The target is a type II toxin-antitoxin system death-on-curing family toxin from Nocardia cyriacigeorgica.

Target sequence: MINSVVLGGSAEIRDAGLLAAAATRPDAVLAGQDAYPTIEEKAAAVLHSVVRTRPFVRGNKATGWIACRMMLRCQKKRPSLSTAEAYDLIDELVTVDMSVAELVAAMKITDG

Starting minibinder: MTKEDAREILEEVRKEYEAEGKEPNDVELLFRFADLLADRYPSPGNPFALLIQMAEAVPDLFDAIYDDFFDDDDFDDD

Structure prediction before any mutation:
Amino acid sequence: MINSVVLGGSAEIRDAGLLAAAATRPDAVLAGQDAYPTIEEKAAAVLHSVVRTRPFVRGNKATGWIACRMMLRCQKKRPSLSTAEAYDLIDELVTVDMSVAELVAAMKITDG
Amino acid sequence: MTKEDAREILEEVRKEYEAEGKEPNDVELLFRFADLLADRYPSPGNPFALLIQMAEAVPDLFDAIYDDFFDDDDFDDD
Repeated sequence: MINSVVLGGSAEIRDAGLLAAAATRPDAVLAGQDAYPTIEEKAAAVLHSVVRTRPFVRGNKATGWIACRMMLRCQKKRPSLSTAEAYDLIDELVTVDMSVAELVAAMKITDG
Repeated sequence: MTKEDAREILEEVRKEYEAEGKEPNDVELLFRFADLLADRYPSPGNPFALLIQMAEAVPDLFDAIYDDFFDDDDFDDD
């Protein structure tokens, strides 16, 4: 595990607790209900956590986006954004108090 | 999934672009690679395990996008 996350510096873990929190956030239960019932919300919750809590030494934006895409692919979904639009969205996520629901809407998720 | 499996998928992605006559940048390449990898080796509820395996298989490509696509200044000296 440790050797796998420090190769090349690109996936170095700054805080393993924050990474674990990001990985488990999709399964959060609030008042007996799934906080993020859809795959779209689960993927967005992971992206939101990684970008805002920064569990990696660097590359939190890229890593968060890729993790989000990978989750969506499990149900054959994808964000319908150009790379430039993705960049702008994630930059906004860093600077503005953006909810998971707002993030889902902005990703323009589609089947395919 | 082995590192060799992951590298074969990356080669498939490169060949897709070559067949289309396209020259993708590293970000485009990585996003398509990640999508295809997740299609072949789905890991529902645990994207970080697959992502770490991807990064271990192709560390140079993974490193390239951090400087070109996302400016993550908080943790870089430069």

All structures and effects on binding are computed, not measured.

## Trial 1: A34F, F62L

Binder A34, in helix 2, grazes target I66 and M70, and binder F62, in helix 4, grazes target I66. Predicted affinity for the A34F/F62L variant falls sharply, so the starting design remains the template. The model cannot place the variant reliably. A ring at position 34 may crowd the interface, but the changes cannot be separated.

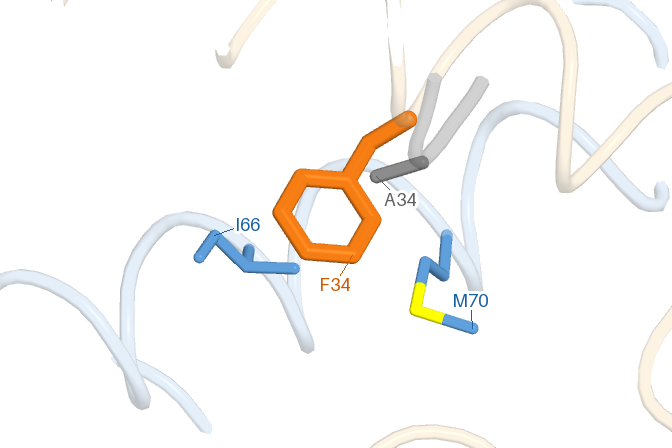
A34F beside target I66 and M70, with the old side chain gray, the new one orange and target residues blue. Only one of the repeated predictions is pictured each time, with dashes for its possible hydrogen bonds; only those that persist from model to model count as bonds in the text.

## Trial 2: A55K, D63E

Binder A55, in helix 3, makes no lasting contact, while D63, in helix 4, forms a salt bridge with target R58. Compared with the template, the binder carrying A55K and D63E gains predicted affinity and becomes the new template. E63 keeps the bridge despite nearing the like-charged target E12, K55 finds no regular partner, and binder F62 settles against target I66. Glutamate's longer reach may suit the bridge, though neither change is isolated.

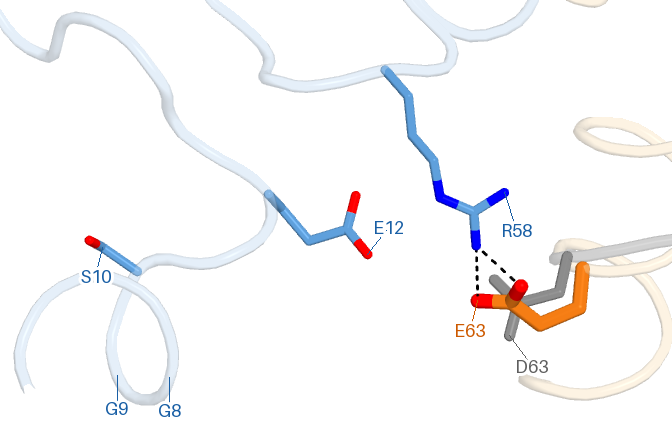
D63E with target E12, R58 and G8 to S10.

## Trial 3: D35K, L51H, E63K

Binder D35 pairs with target R69 and leans on R73. Binder L51 lies against target T63, I66 and A67, and binder E63 pairs with target R58. In a phrase, the prediction for D35K, L51H and E63K is much worse, and they are dropped. No reliable complex emerges. Both lysines probably face repulsion from arginines, while histidine brings polarity to a largely nonpolar patch.

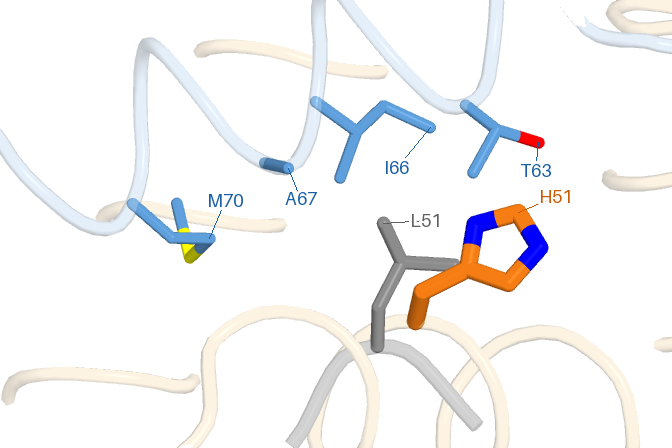
L51H with target T63, I66, A67 and M70.

## Trial 4: F31D, F69N

Binder F31, in helix 2, covers target W65, I66, R69 and T83, and binder F69, in helix 4, touches target T83 and Y87. Under F31D and F69N, predicted affinity drops steeply, and the template stands. D31 hydrogen-bonds to target W65 and N69 to target Y87, but the binder shifts and its E63 loses target R58. The new bonds probably cannot replace the nonpolar surface the rings bury.

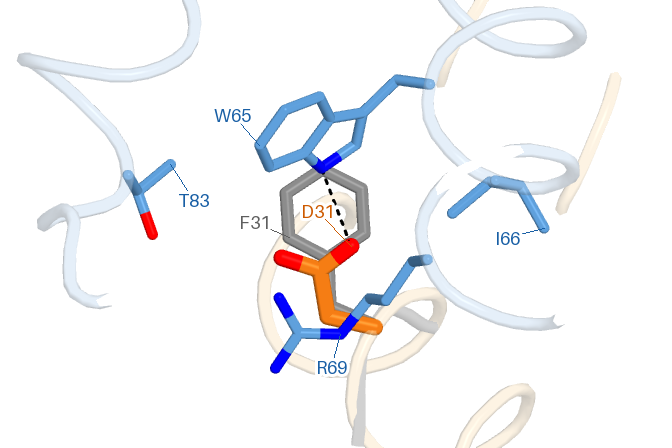
F31D with target W65, I66, R69 and T83.

## Trial 5: D67N, D74S

Binder D67, in helix 4, brushes target R58, and D74, in helix 5, has no regular partner. Predicted affinity for the D67N/D74S variant stays about the same, so the template is retained. Neither new residue engages the target, and binder D72 loses a hydrogen bond to the backbone of target K61. Both charges appear dispensable in this pose.

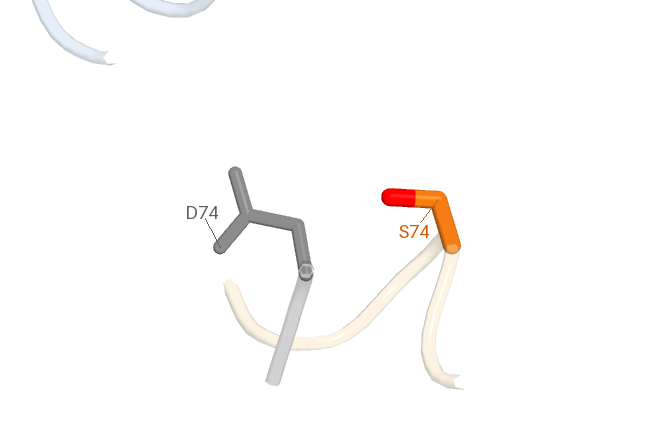
D74S, with the old binder laid onto the new pose and no target residue near enough to draw.

## Trial 6: L51I, I65A, D71E

Binder L51, in helix 3, rests on target T63, I66 and A67. Binder I65 skims target A62, and binder D71 skims target K61. Against the template, the binder carrying L51I, I65A and D71E shows higher predicted affinity, and all three carry forward. I51 keeps leucine's partners and adds target M70. A65 sits clear of the target, E71 grazes target Y87, and binder D72 lets go of target G59 to K61. Isoleucine may fit the nonpolar patch more snugly, but the gain belongs to the set.

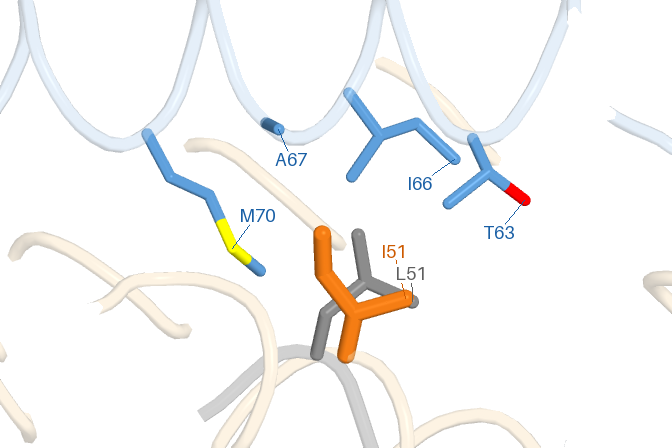
L51I with target T63, I66, A67 and M70.

## Trial 7: D35N, L50F

Binder D35, in helix 2, bridges to target R69 and touches R73, while binder L50, in helix 3, meets target M70. The predicted verdict on D35N and L50F is far worse, and neither is kept. N35 only brushes the arginines. F50 still meets target M70, but binder I51 no longer does. Losing the salt bridge is a likely cost, and the bulkier ring may add to it.

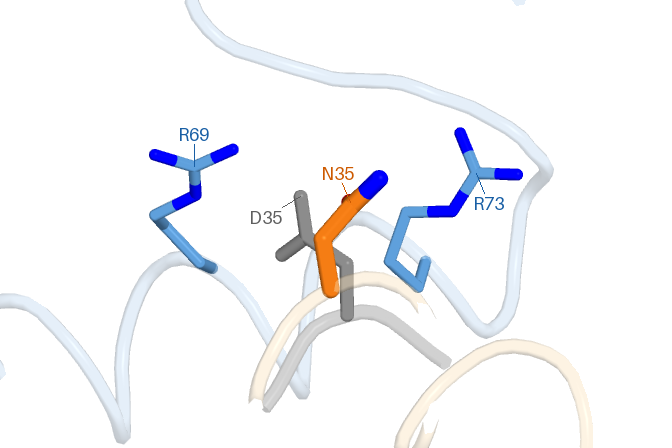
D35N with target R69 and R73.

## Trial 8: A34T, S43K, G45E

Binder A34 sits against target I66. In the loop after helix 2, binder S43 grazes target C74 and binder G45 grazes target A23. Under A34T, S43K and G45E, predicted affinity goes down, leaving the template unchanged. T34 adds target M70, but binder F31 loses target I66. K43 reaches target C74 while approaching the positive K76, and E45 has no partner. Crowding at 34, repulsion at 43 or a less flexible loop could each contribute.

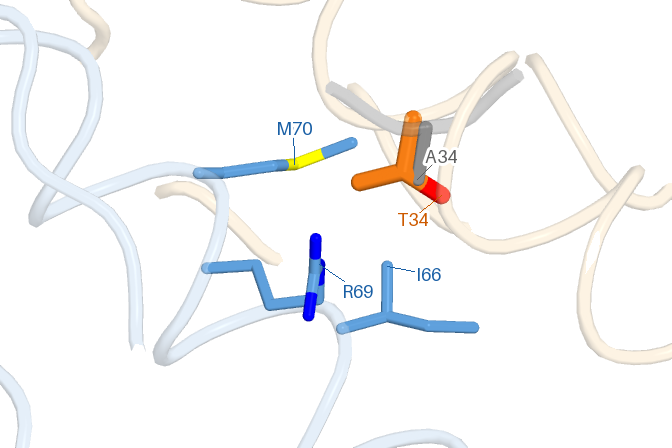
A34T with target I66, R69 and M70.

## Trial 9: D68A, F75S

Binder D68, in helix 4, has no lasting contact, and F75, in helix 5, lies against target R14 and R54. Predicted affinity for the D68A/F75S variant goes up, making it the template. S75 leaves the target and the pose shifts. Binder A68 and V27 now meet target Y87, and binder A34 and M54 meet target M70, while a few contacts lapse, including binder F62 with target I66. Alanine may suit the tyrosine ring better than a charge does, or releasing F75 may let the binder reseat.

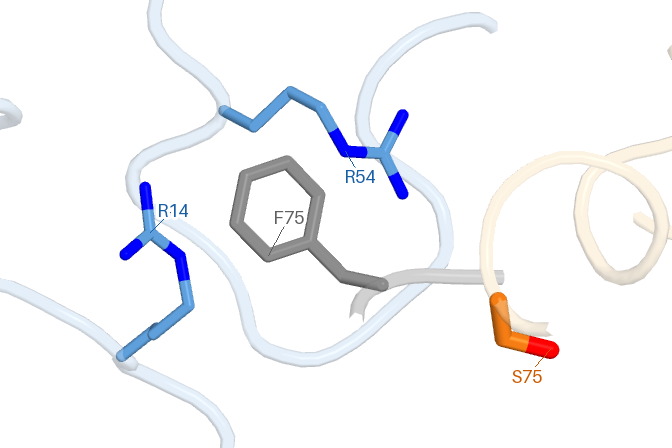
F75S with target R14 and R54.

## Trial 10: D39E, D78N

Binder D39, in helix 2, forms salt bridges with target R73 and K76, while the terminal D78 is unengaged. Relative to the template, the binder carrying D39E and D78N shows essentially no change in predicted affinity and is not adopted. E39 bridges to and rests against target R73 but loses K76, and binder K55 loses its bridge to target E12. N78 stays free. Keeping an acid beside R73 may be enough.

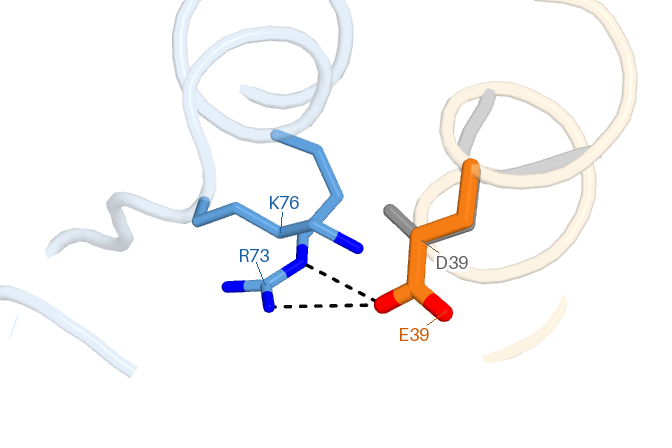
D39E with target R73 and K76.

## Trial 11: P47I, D78N

Binder P47, in helix 3, touches target A67 and M71, and binder D78 has no partner. In a word, the prediction for P47I and D78N is neutral, so the template stays. I47 keeps target A67 and trades M71 for M70, while N78 remains unengaged. Another nonpolar side chain apparently fills this spot about as well as proline.

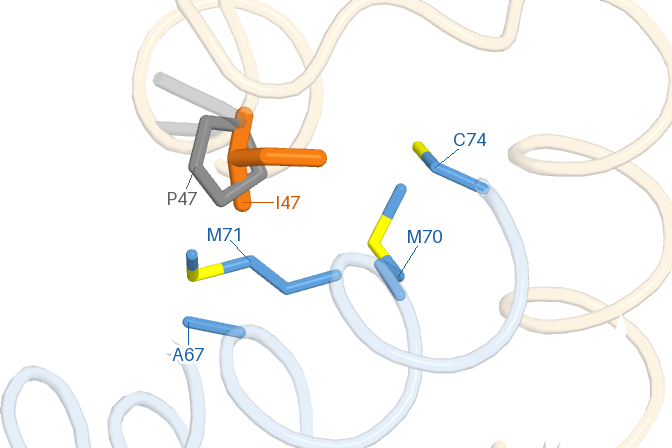
P47I with target A67, M70, M71 and C74.

## Trial 12: D35S, P44S

Binder D35 pairs with target R69 and leans on R73, and binder P44, in the loop, rests on target C74. Under D35S and P44S, predicted affinity falls a long way, and both are discarded. S35 hydrogen-bonds to target R73, S44 loses contact, and the pose shifts, parting binder V27, F31 and A34 from target Y87, T83 and I66 respectively. A neutral hydroxyl is probably a poor substitute for the charge, though losing proline may also matter.

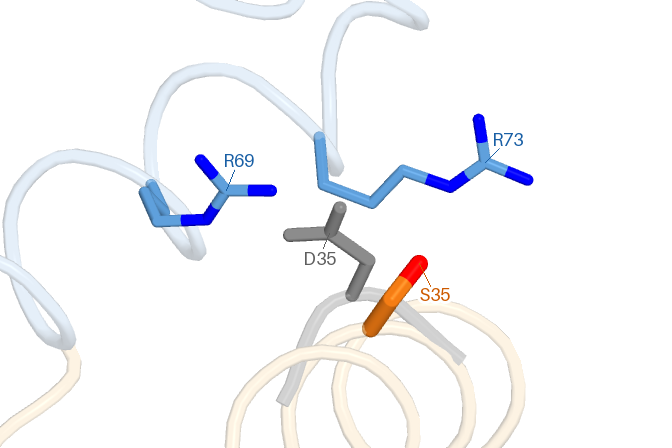
D35S with target R69 and R73.

## Trial 13: D35N, P47G

Binder D35 holds the salt bridge to target R69 beside R73, and binder P47 contacts target A67 and M71. Predicted affinity for the D35N/P47G variant drops heavily, and the template stands. N35 retains only target R73, and G47 hardly reaches proline's partners. The binder shifts, with its V27 and L30 losing their contacts. The missing charge is again a likely cause, and glycine also removes nonpolar bulk.

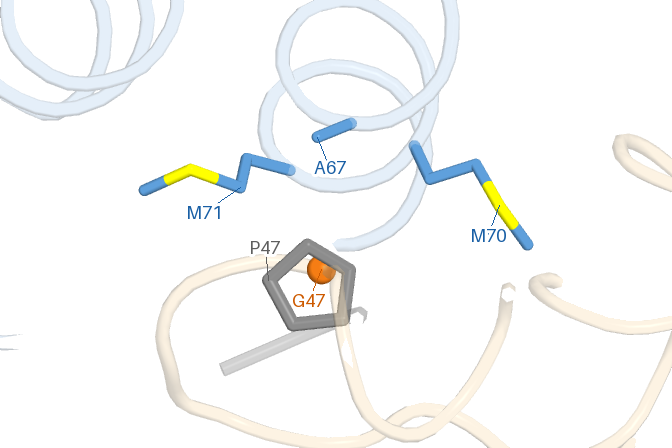
P47G with target A67, M70 and M71.

## Trial 14: I52Y, F69Y

Binder I52, in helix 3, skims target E12 and I13. In the template's present pose, binder F69 nestles among target K61, A62, W65, Y87 and I90, with a backbone hydrogen bond to K61. Compared with the template, the binder carrying I52Y and F69Y loses predicted affinity and is set aside. Y52 touches target G8. Y69 hydrogen-bonds to the backbone of target T83 but keeps only Y87 of its former partners. The hydroxyl probably fits poorly in this largely nonpolar pocket.

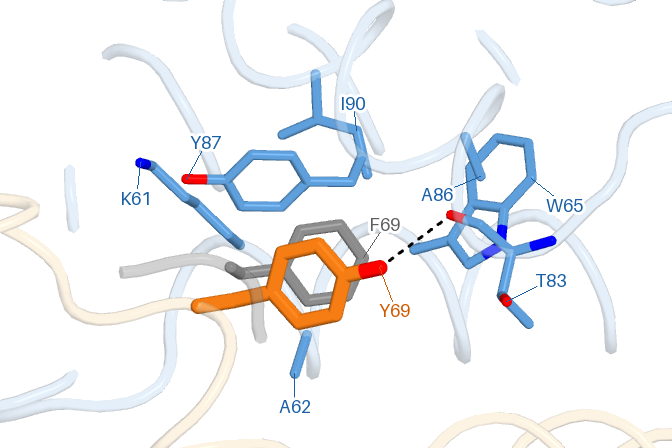
F69Y with target K61, A62, W65, T83, A86, Y87 and I90.

## Trial 15: F31W, G45V

Binder F31 lies across target W65, I66, R69 and T83, and binder G45 grazes target A23. The one-word prediction for F31W and G45V is worse, and neither carries forward. W31 keeps only target W65 and R69, while V45 still grazes A23. Binder V27 loses target T83, and binder A34 loses target I66. The larger ring may hold helix 2 away, although valine could also strain the loop.

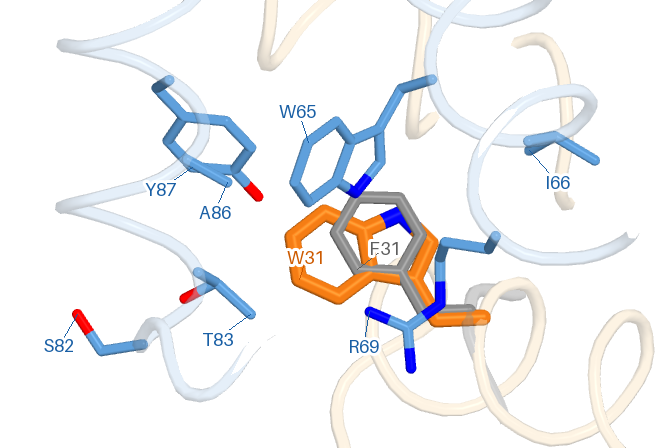
F31W with target W65, I66, R69, T83 and Y87.

## Trial 16: F31W, P42V, E71D

Binder F31 covers target W65, I66, R69 and T83, and binder P42 brushes target C74. Binder E71, in helix 5, now touches target G59 and K61 and hydrogen-bonds to the backbone of N60, K61 and A62. Under F31W, P42V and E71D, predicted affinity declines steeply, so the template is retained. D71 preserves glutamate's contacts, V42 has none, and W31 loses target T83. Binder V27 and A34 lose the same partners as in trial 15, again suggesting that tryptophan is too large. The contacts do not explain why this loss is greater.

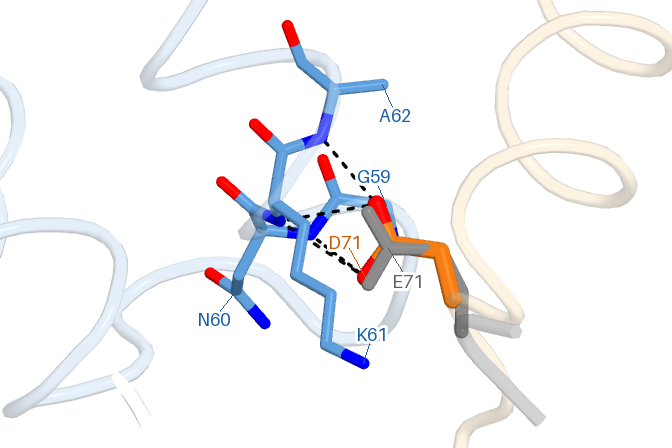
E71D with target G59, N60, K61 and A62.

## Trial 17: F48N, F69Y

Binder F48, in helix 3, fills a pocket of target L19, A23, V46, V50, F56, T63 and A67. Binder F69 sits among target K61, A62, W65, Y87 and I90. Predicted affinity for the F48N/F69Y variant plunges, and both changes are dropped. The pose shifts, N48 moves to target N3 and V6, and Y69 only skims target T83 and Y87. A small polar amide probably cannot hold the hydrophobic pocket, compounding tyrosine's apparent poor fit at 69.

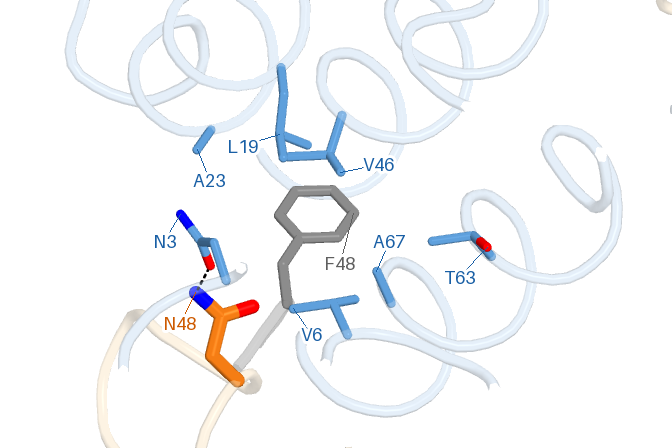
F48N with target N3, V6, L19, A23, V46, T63 and A67.

## Overall best design

The best design comes from trial 9 and carries L51I, A55K, D63E, I65A, D68A, D71E and F75S. Its interface is modelled with confidence, and its predicted binding is far better than the starting design's.

Final sequence: MTKEDAREILEEVRKEYEAEGKEPNDVELLFRFADLLADRYPSPGNPFALIIQMKEAVPDLFEAAYDAFFEDDDSDDD

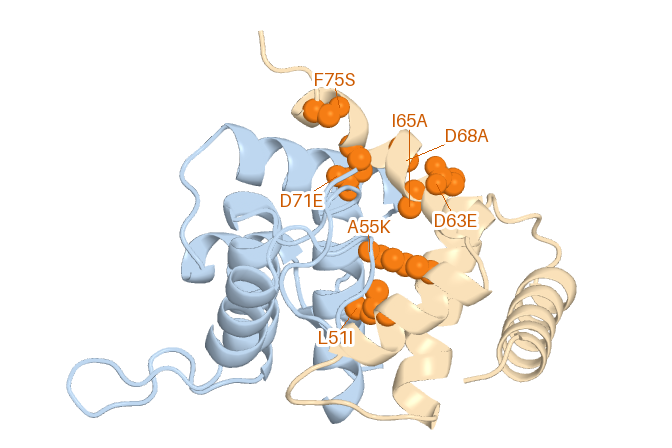
The final complex, with the target pale blue, the binder pale orange and side chains that differ from the start as orange spheres.

## What the target wants

The predictions favor a nonpolar core anchored by phenylalanines: binder F48 in the pocket around target V46 and F56, binder F31 across target W65 and I66, and binder F69 between target W65, Y87 and I90. Binder A34, P47, L50, I51 and M54 cover target I66, A67, M70 and M71, with isoleucine tolerated at 47. Binder V27 and A68 meet target Y87.

Around this core, they favor acids facing the target's positive charges: binder D35 at target R69, aspartate or glutamate at binder 39 by target R73, and binder E63 at target R58. Binder E71 hydrogen-bonds to the backbone of target N60 to A62, and binder K55 pairs with target E12.

They disfavor removing the charge at binder 35, placing polar or larger residues at 31 and 69, shrinking 48 to a polar residue, and enlarging 34 or 45. Every trial combines changes, so these preferences are inferences, firmest at 31, 35 and 69, where varied substitutions repeatedly accompany predicted losses.